Researcher: The target is a bacterial N-acetyltransferase domain-containing protein.

Target sequence: MHLEFKRLTQIKPADITALNNHPKVLQQMPLGSPDFDDGKSRNWAEEKDAQWEINGYGPWAFVIDDVFAGWGGLQKEGDDADLALVLHPDFWGTGKIICDEIIRHAFDEIHLTSITILLPLSRKVSRFITRYGFQPDGSVNYDGVDFRRFRLFSDHTDGHD

Starting nanobody, numbered sequentially: QVQLQESGGGLVQAGGSLRLSCAASGSIFNDNDVGWYRQAPGKQREFVAISVDGKTTYAGSVKGRFTISRDNAKNTVYLQMNSLEPEDTAVYYCNVEGIFDEYWGQGTQVTVSA

Folding the sequences together gives this model.
């Protein structure tokens, strides 16, 4: 398996459309919208990519064996750098290797002091969350949907190695 | 779409052996936790075996008789079950736990006759 991180503007808009409209992806994203077309996908990718210049970090496209597998990375959420990960169902199960690289990038290259993950209440908190050293950090409500927030500090990466 | 498919169940006499397989349609066993669980009629699903980062852990009732193993190149996980007892009769499920997702197979029936 060969994993590459690319910029979202390098991805064909049709592939973004297929992912973001995928029924199984939308089931995992309480705030997701099924209204993408290729024009909207191109604009969306440009807007997502602009985060890199504005914030100094941003989202990636994940490419596995030359196939667009999903997108995610660190996005600004208030004062936090929030780890988000959206994968095509065919690549569910690769989240740990992608997450490992995002965390390494956050702490070793960007030098953030902490990052967050937001999990909707409908998701089980996996053993990986605790294994990485994420600690509970309250809850957040977005558009009527409750999320559990977890925080990983740069000096508490016990499950990272 | 990734799916898990168990196989290798069946009817066996006490003291016999079976090998269960769990095949995936995608590469989901690498770097994820992989396990076997079982559910007898009228009981809750119970833990049997798990492989976490190459370390294996077993329920006390099966330790020394059952062995979990992986073949990541074939996207397959195995449960070798030796010295089977009637109390091992259950539907056996494979499970994969990733960081944001969890997968269960449909189950395979194991029946151990006295």
């Amino acid at each position: 398996m060969h994993l590459e991180f690319k910029r979202l503007t390098q991805i064909k808009p049709a592939d973004i459309t297929a992912l973001n409209n995928h029924p199984k992806v939308l089931q995992q994203m309480p705030l997701g919208s099924p209204d993408f077309d290729d024009g909207k996908s191109r604009n969306w990718a440009e807007e997502k990519d602009a985060q890199w210049e504005i914030n100094g970090y941003g989202p990636w496209a994940f490419v596995i064996d030359d196939v667009f597998a999903g997108w995610g990375g660190l996005q600004k959420e208030g004062d936090d750098a929030d780890l988000a990960l959206v994968l095509h169902p065919d690549f569910w199960g690769t989240g740990k290797i992608i997450c490992d690289e995002i965390i390494r990038h956050a702490f070793d290259e960007i030098h953030l002091t902490s990052i967050t993950i937001l999990l909707p209440l409908s998701r089980k908190v996996s053993r990986f969350i605790t294994r990485y050293g994420f600690q509970p950090d309250g809850s957040v409500n977005y558009d009527g949907v409750d999320f559990r927030r977890f925080r990983l500090f740069s000096d508490h990466t016990d499950g990272h190695d | 779409q990734v799916q898990l498919q168990e196989s290798g169940g069946g009817l066996v006499q006490a003291g016999g052996s079976l090998r269960l397989s769990c095949a995936a349609s995608g590469s989901i066993f690498n770097d994820n936790d992989v396990g076997w669980y079982r559910q007898a009629p009228g009981k809750q699903r119970e833990f049997v075996a798990i492989s976490v980062d190459g370390k294996t852990t077993y329920a006390g009732s099966v330790k020394g008789r059952f062995t979990i193993s992986r073949d990541n190149a074939k996207n397959t996980v195995y449960l070798q079950m030796n010295s089977l007892e009637p109390e091992d009769t259950a539907v056996y499920y494979c499970n994969v736990e990733g960081i944001f997702d969890e997968y269960w197979g449909q189950g395979t029936q194991v029946t151990v006759s006295a």

Modeller: All structures and binding changes here are computed predictions, unconfirmed by measurement.

Researcher: What do D31S and N32G do in the binder's CDR1?

Modeller: Predicted binding is reduced, so the starting design remains the template. Asp31 rests against target Ile97, and Asn32 hydrogen-bonds to the backbone of target Gly93. The variant cannot be placed reliably, so losing those contacts is only a possible cause.

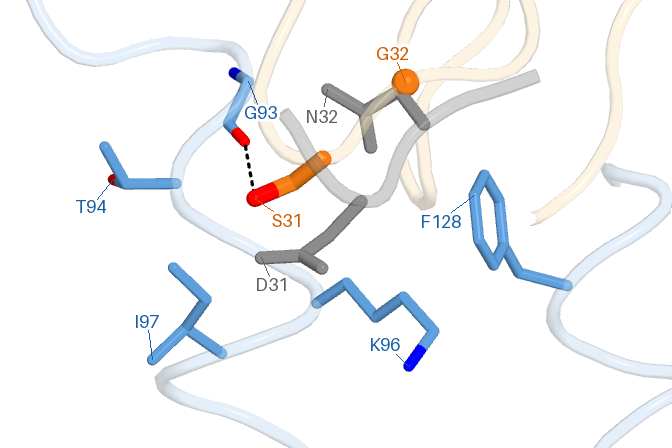
D31S and N32G near target Gly93, Lys96 and Ile97, with old side chains gray, new ones orange and target residues blue. The close-ups each come from a single predicted structure, whose polar contacts are dashed; the text follows the consensus of the predictions, so the two can differ.

Researcher: What about D33Y in CDR1 with I50D in CDR2?

Modeller: Computed binding goes up, and this becomes the template. Binder position 33 trades salt bridges to target Arg127 and Arg131 for tyrosine packing against Arg127 and Phe128. Asp50 pairs with Arg127, which isoleucine only grazed, and binder Asp53 picks up Arg131. The arginines thus keep acidic partners while an aromatic contact is added, which may explain the gain.

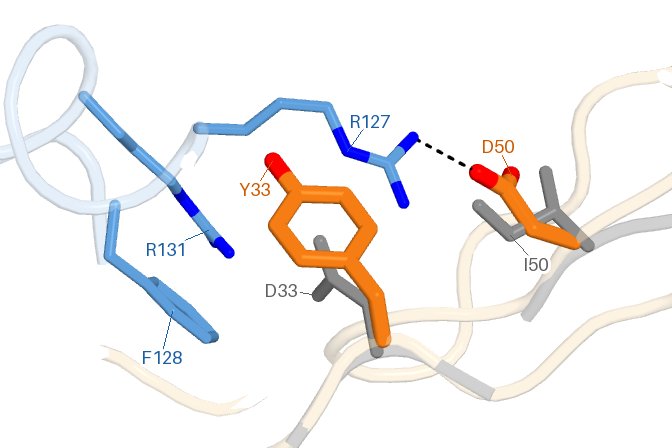
D33Y and I50D beside target Arg127, Phe128 and Arg131.

Researcher: And V52W in CDR2, with E97H and E102W in CDR3?

Modeller: They are predicted to destabilize the complex greatly. Trp52 reaches target Lys96 and Arg131 as well as Phe128, but the salt bridges from Glu97 to target Arg127 and Glu102 to target Lys124 disappear. Added bulk seems a poor exchange for charge pairing on this basic surface.

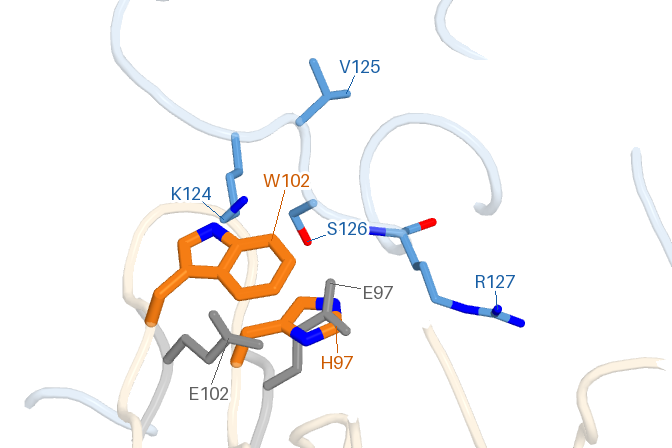
E97H and E102W with target Lys124, Ser126 and Arg127.

Researcher: This step combines I28M and Y33N in CDR1 with G98K and F100M in CDR3. How does it fare?

Modeller: It is a far poorer predicted binder, with no dependable placement. In the template, Tyr33 lies against target Arg127 and Phe128, and Phe100 sits among target Leu85, Ile117 and Leu119. Removing these rings may cost packing, but no single substitution can be blamed.

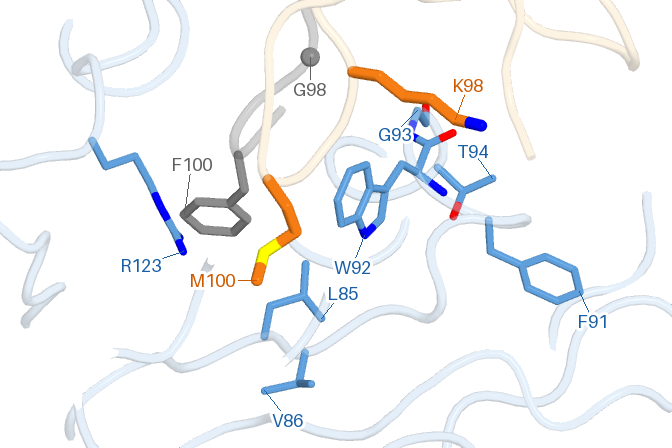
F100M and G98K, laid onto the template's pose, near target Leu85, Trp92 and Arg123.

Researcher: What happens with Y33D and, in CDR3, I99V?

Modeller: Computed binding drops sharply. Asp33 recovers its salt bridges to target Arg127 and Arg131 but gives up the tyrosine's packing. The shorter Val99 no longer reaches target Ile129 or Tyr132, suggesting an underfilled hydrophobic pocket.

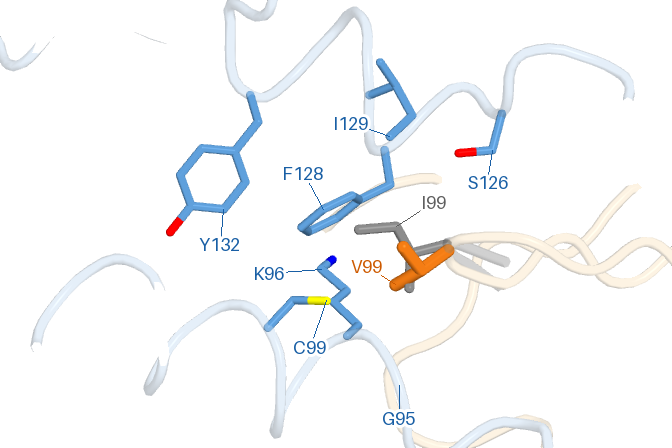
I99V among target Cys99, Phe128, Ile129 and Tyr132.

Researcher: Suppose Y33D comes with T57E in CDR2, plus E97D and D101L in CDR3?

Modeller: Predicted binding is improved, and all four enter the template. Asp33 pairs with target Arg131, and Glu57 with target Arg127, where threonine had no stable contact. Binder position 97 switches its salt bridge from Arg127 to target Lys124. Leu101 exchanges the aspartate's hydrogen bond to target Gly93 for packing against Gln28 and Trp92. Since Y33D appears in this gain too, I99V looks the likelier cause of the previous loss.

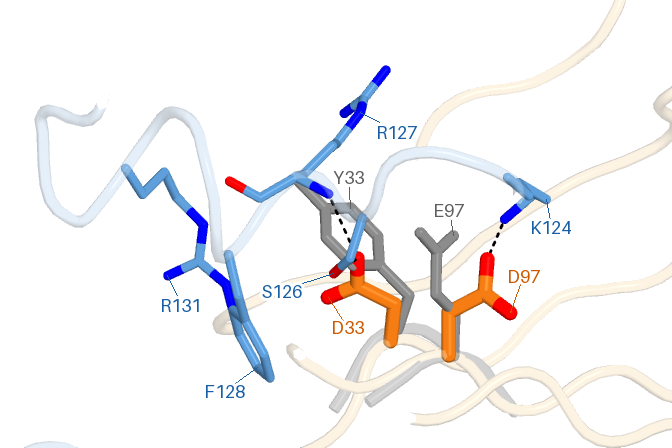
E97D and Y33D near target Lys124, Arg127 and Arg131, with the old binder laid onto the new pose.

Researcher: How about D33Y, I99F and F100A?

Modeller: Together they are predicted to impair binding. Tyr33 gives up the salt bridge to target Arg131. Phe99 touches more of its pocket, but Ala100 loses target Leu83, Ala84, Ile117 and Leu119. A ring at binder position 99 apparently cannot make up for these losses.

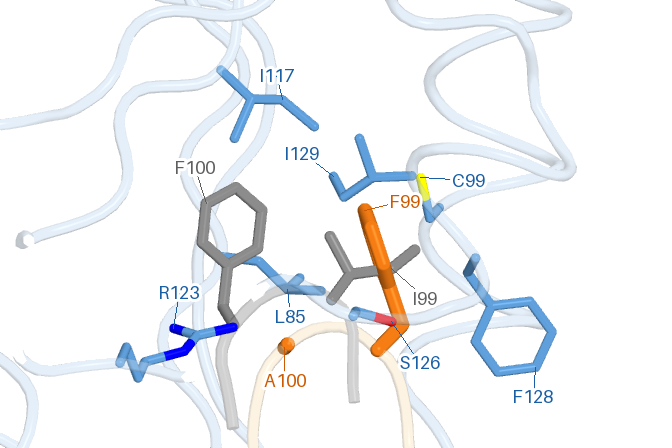
I99F and F100A with target Leu85, Ile117 and Phe128.

Researcher: What of D31N, D50I, G98I and I99V, spread across the three loops?

Modeller: Predicted binding is greatly reduced. Asn31 only skims target Lys96, Ile50 leans on target Arg127, Ile98 meets target Trp92, and Val99 falls short of target Tyr132. Binder Glu57 and Asp97 also lose their salt bridges, so the damage may extend beyond the substituted sites.

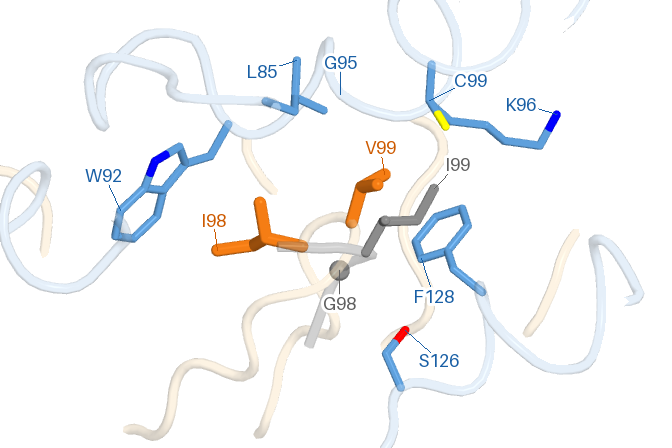
I99V and G98I near target Trp92, Cys99 and Phe128.

Researcher: And S27P with I28T, both in CDR1?

Modeller: Computed binding goes down steeply. Pro27 gains contact with target Asp90, but Thr28 loses the isoleucine's hold on target Trp92. A smaller, polar side chain probably suits that indole less well, and proline may also constrain the loop.

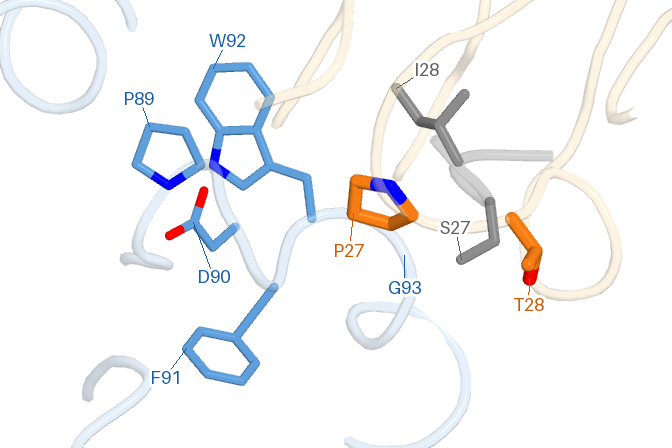
I28T and S27P near target Asp90 and Trp92, with the old binder laid onto the new pose.

Researcher: What do D31S, I99M and E102D give?

Modeller: A better predicted binder, which becomes the template. Met99 keeps the isoleucine's contacts, adds target Ile129 and Phe134, and hydrogen-bonds through its backbone to target Arg123. Its long, flexible chain may fit the pocket better, though the step does not isolate it. Ser31 still touches target Lys96. Asp102 loses the salt bridge to Arg123, while binder Asp50 and Glu57 gain bridges to target Arg131.

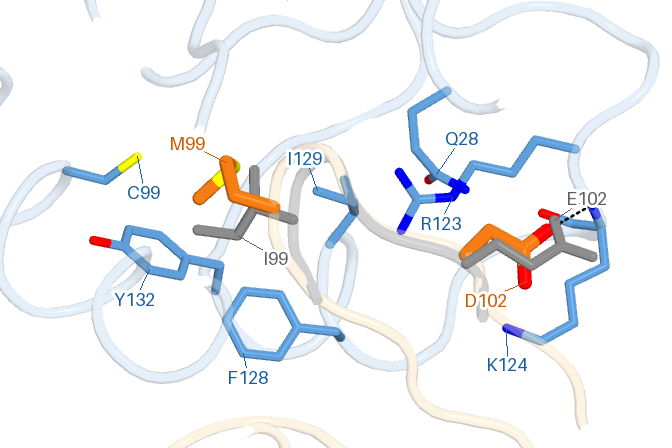
I99M and E102D with target Arg123, Phe128, Ile129 and Tyr132.

Researcher: How do N32D, G98R and L101D compare?

Modeller: They are predicted to destabilize the complex severely. Asp32 loses the asparagine's hydrogen bond to the backbone of target Trp92. Arg98 lies against that tryptophan but lacks the glycine's backbone bond to target Arg123. Asp101 hardly reaches Trp92, whose ring plausibly prefers the nonpolar leucine.

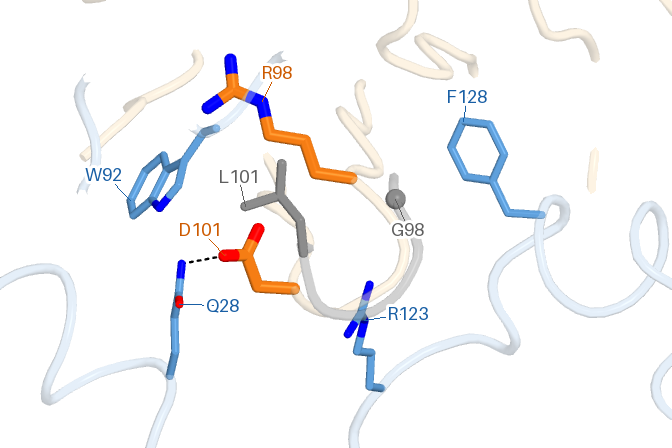
L101D and G98R beside target Gln28, Trp92 and Arg123.

Researcher: And D53R in CDR2 with L101Y?

Modeller: Predicted binding is much reduced. Asp53 has no lasting contact in this template, whereas Arg53 puts positive charge beside target Lys96, probably causing repulsion. Tyr101 adds contacts, including target Val86 and Leu87, but binder positions 98 and 101 lose their backbone bonds to target Arg123. Touching more surface need not mean fitting better.

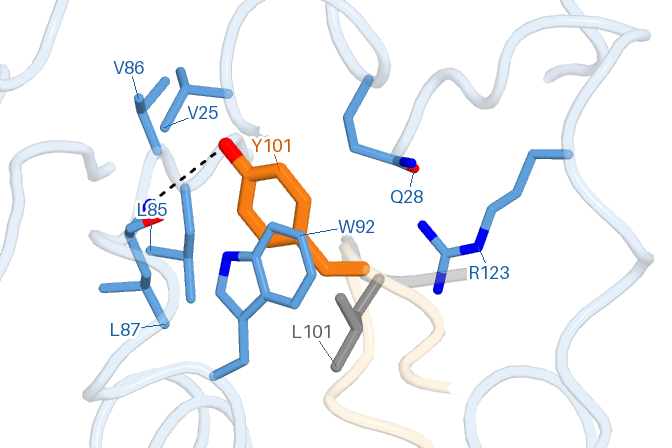
L101Y among target Gln28, Val86, Leu87 and Trp92.

Researcher: What follows from D33I, D50N, G98D and F100Y?

Modeller: Computed binding falls a long way, and the binder shifts on the target. Ile33 and Asn50 cannot keep the acids' salt bridges to the target arginines. Asp98 bonds to the target backbone around Gly93, while Tyr100 leaves target Ile117 and Leu119 for Leu87 and Trp92. Its hydroxyl may be unwelcome in the original hydrophobic site.

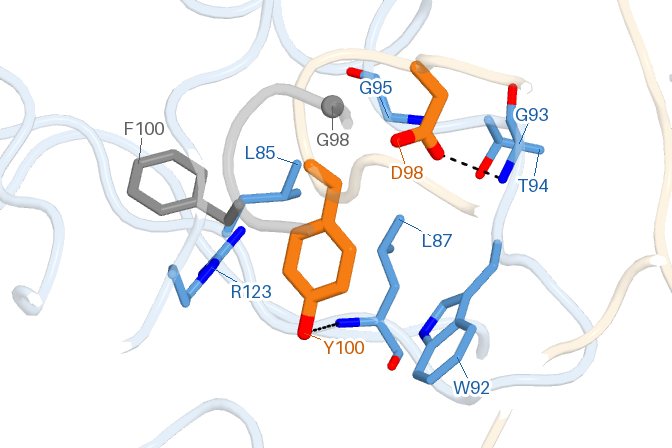
F100Y and G98D near target Leu85, Leu87, Trp92 and Gly93.

Researcher: What about D50I with M99V?

Modeller: This pair is predicted to impair binding. Ile50 still touches target Arg127 but forfeits the salt bridges to it and Arg131. Val99 loses target Ile129, Tyr132 and Phe134, again suggesting that valine is too short.

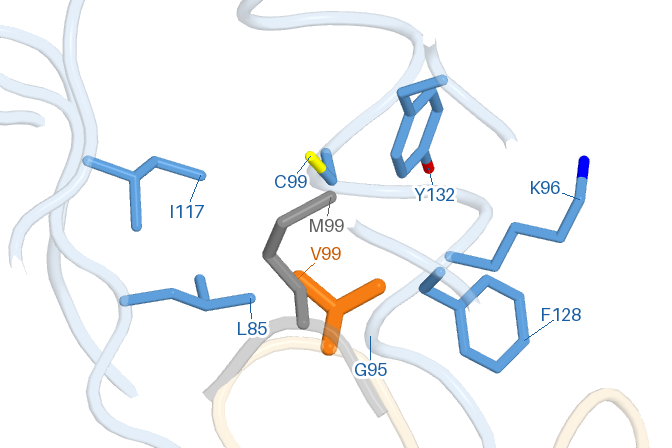
M99V with target Leu85, Cys99, Phe128 and Tyr132.

Researcher: And V52I with D102E?

Modeller: They are predicted to stabilize the complex, and both join the template. Where valine touched only target Arg131, Ile52 also covers Arg127 and Phe128. Glu102 restores the salt bridge to target Arg123 and rests against Lys124. Each side chain grows by a carbon, and the added reach seems to outweigh binder Asp33 losing its bridge to Arg131.

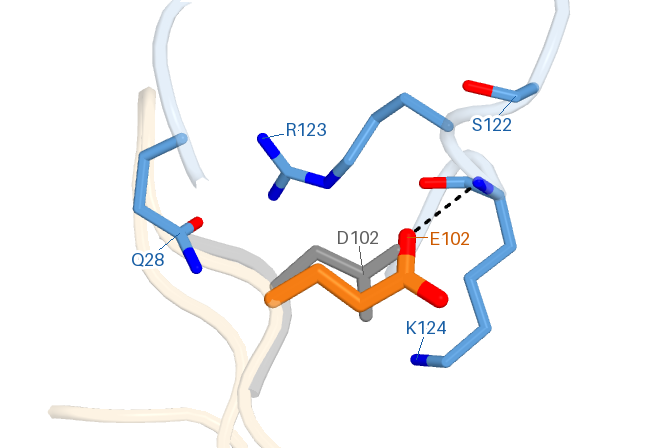
D102E beside target Gln28, Arg123 and Lys124.

Researcher: What do G98L, L101T and Y103V do in CDR3?

Modeller: They give a much poorer predicted binder. Leu98 meets target Trp92 but loses the backbone bond to target Arg123. Thr101 gains a hydrogen bond to target Gln28, while Val103 loses the tyrosine's bond to target Lys24. Binder Val2 and Ile28 come away from Trp92, perhaps because a side chain at position 98 crowds that area.

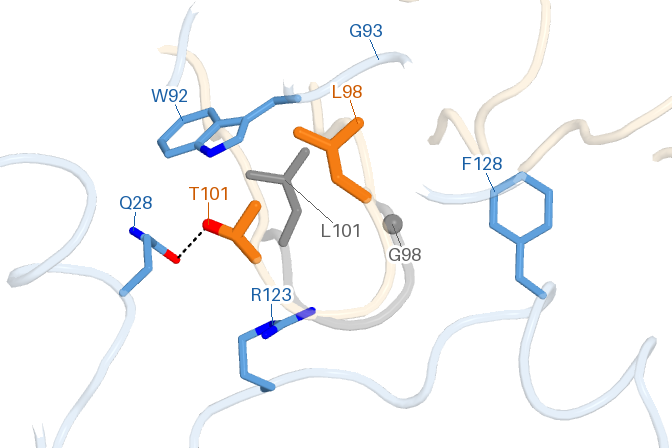
L101T and G98L near target Gln28, Trp92 and Arg123.

Researcher: Which design comes out best overall?

Modeller: The template carrying D31S, I50D, V52I, T57E, E97D, I99M and D101L, with positions 33 and 102 back at their original residues. Its predicted binding is greatly improved over the start, and its interface is modelled with confidence.

Final sequence: QVQLQESGGGLVQAGGSLRLSCAASGSIFNSNDVGWYRQAPGKQREFVADSIDGKTEYAGSVKGRFTISRDNAKNTVYLQMNSLEPEDTAVYYCNVDGMFLEYWGQGTQVTVSA

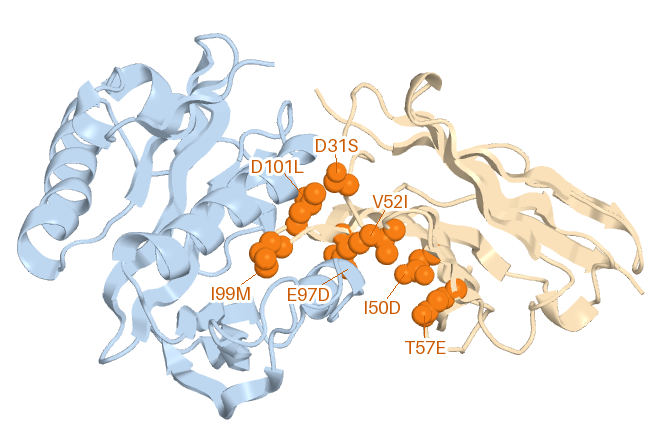
The final complex, with the target pale blue, the binder pale orange and side chains that differ from the start as orange spheres.

Researcher: So what does this target want from a binder?

Modeller: The predictions favor a hydrophobic CDR3 tip flanked by acids, although substitutions come in groups, so individual preferences are inferred. Binder position 99 suits a long nonpolar chain such as methionine, reaching target Ile129 and Tyr132. Phe100 fills the patch around target Leu85, Ile117 and Leu119. Binder Ile28, Leu101 and Tyr103 surround target Trp92, with Asn32 bonding to its backbone.

The target's basic stretch is best matched by binder Asp97 and Glu102 facing Arg123 and Lys124, and by Asp50, Asp53 and Glu57 facing Arg127 or Arg131, with binder Ile52 adding nonpolar contact. Binder position 33 accommodates aspartate or tyrosine, depending on its neighbors.

The predictions argue against valine at binder position 99, replacing Phe100 or Ile28, stripping away the acids at 50, 97 and 102, and placing positive charge near target Lys96. They also favor keeping binder Gly98, whose backbone bonds to target Arg123: every variant with a side chain there is a far poorer predicted binder.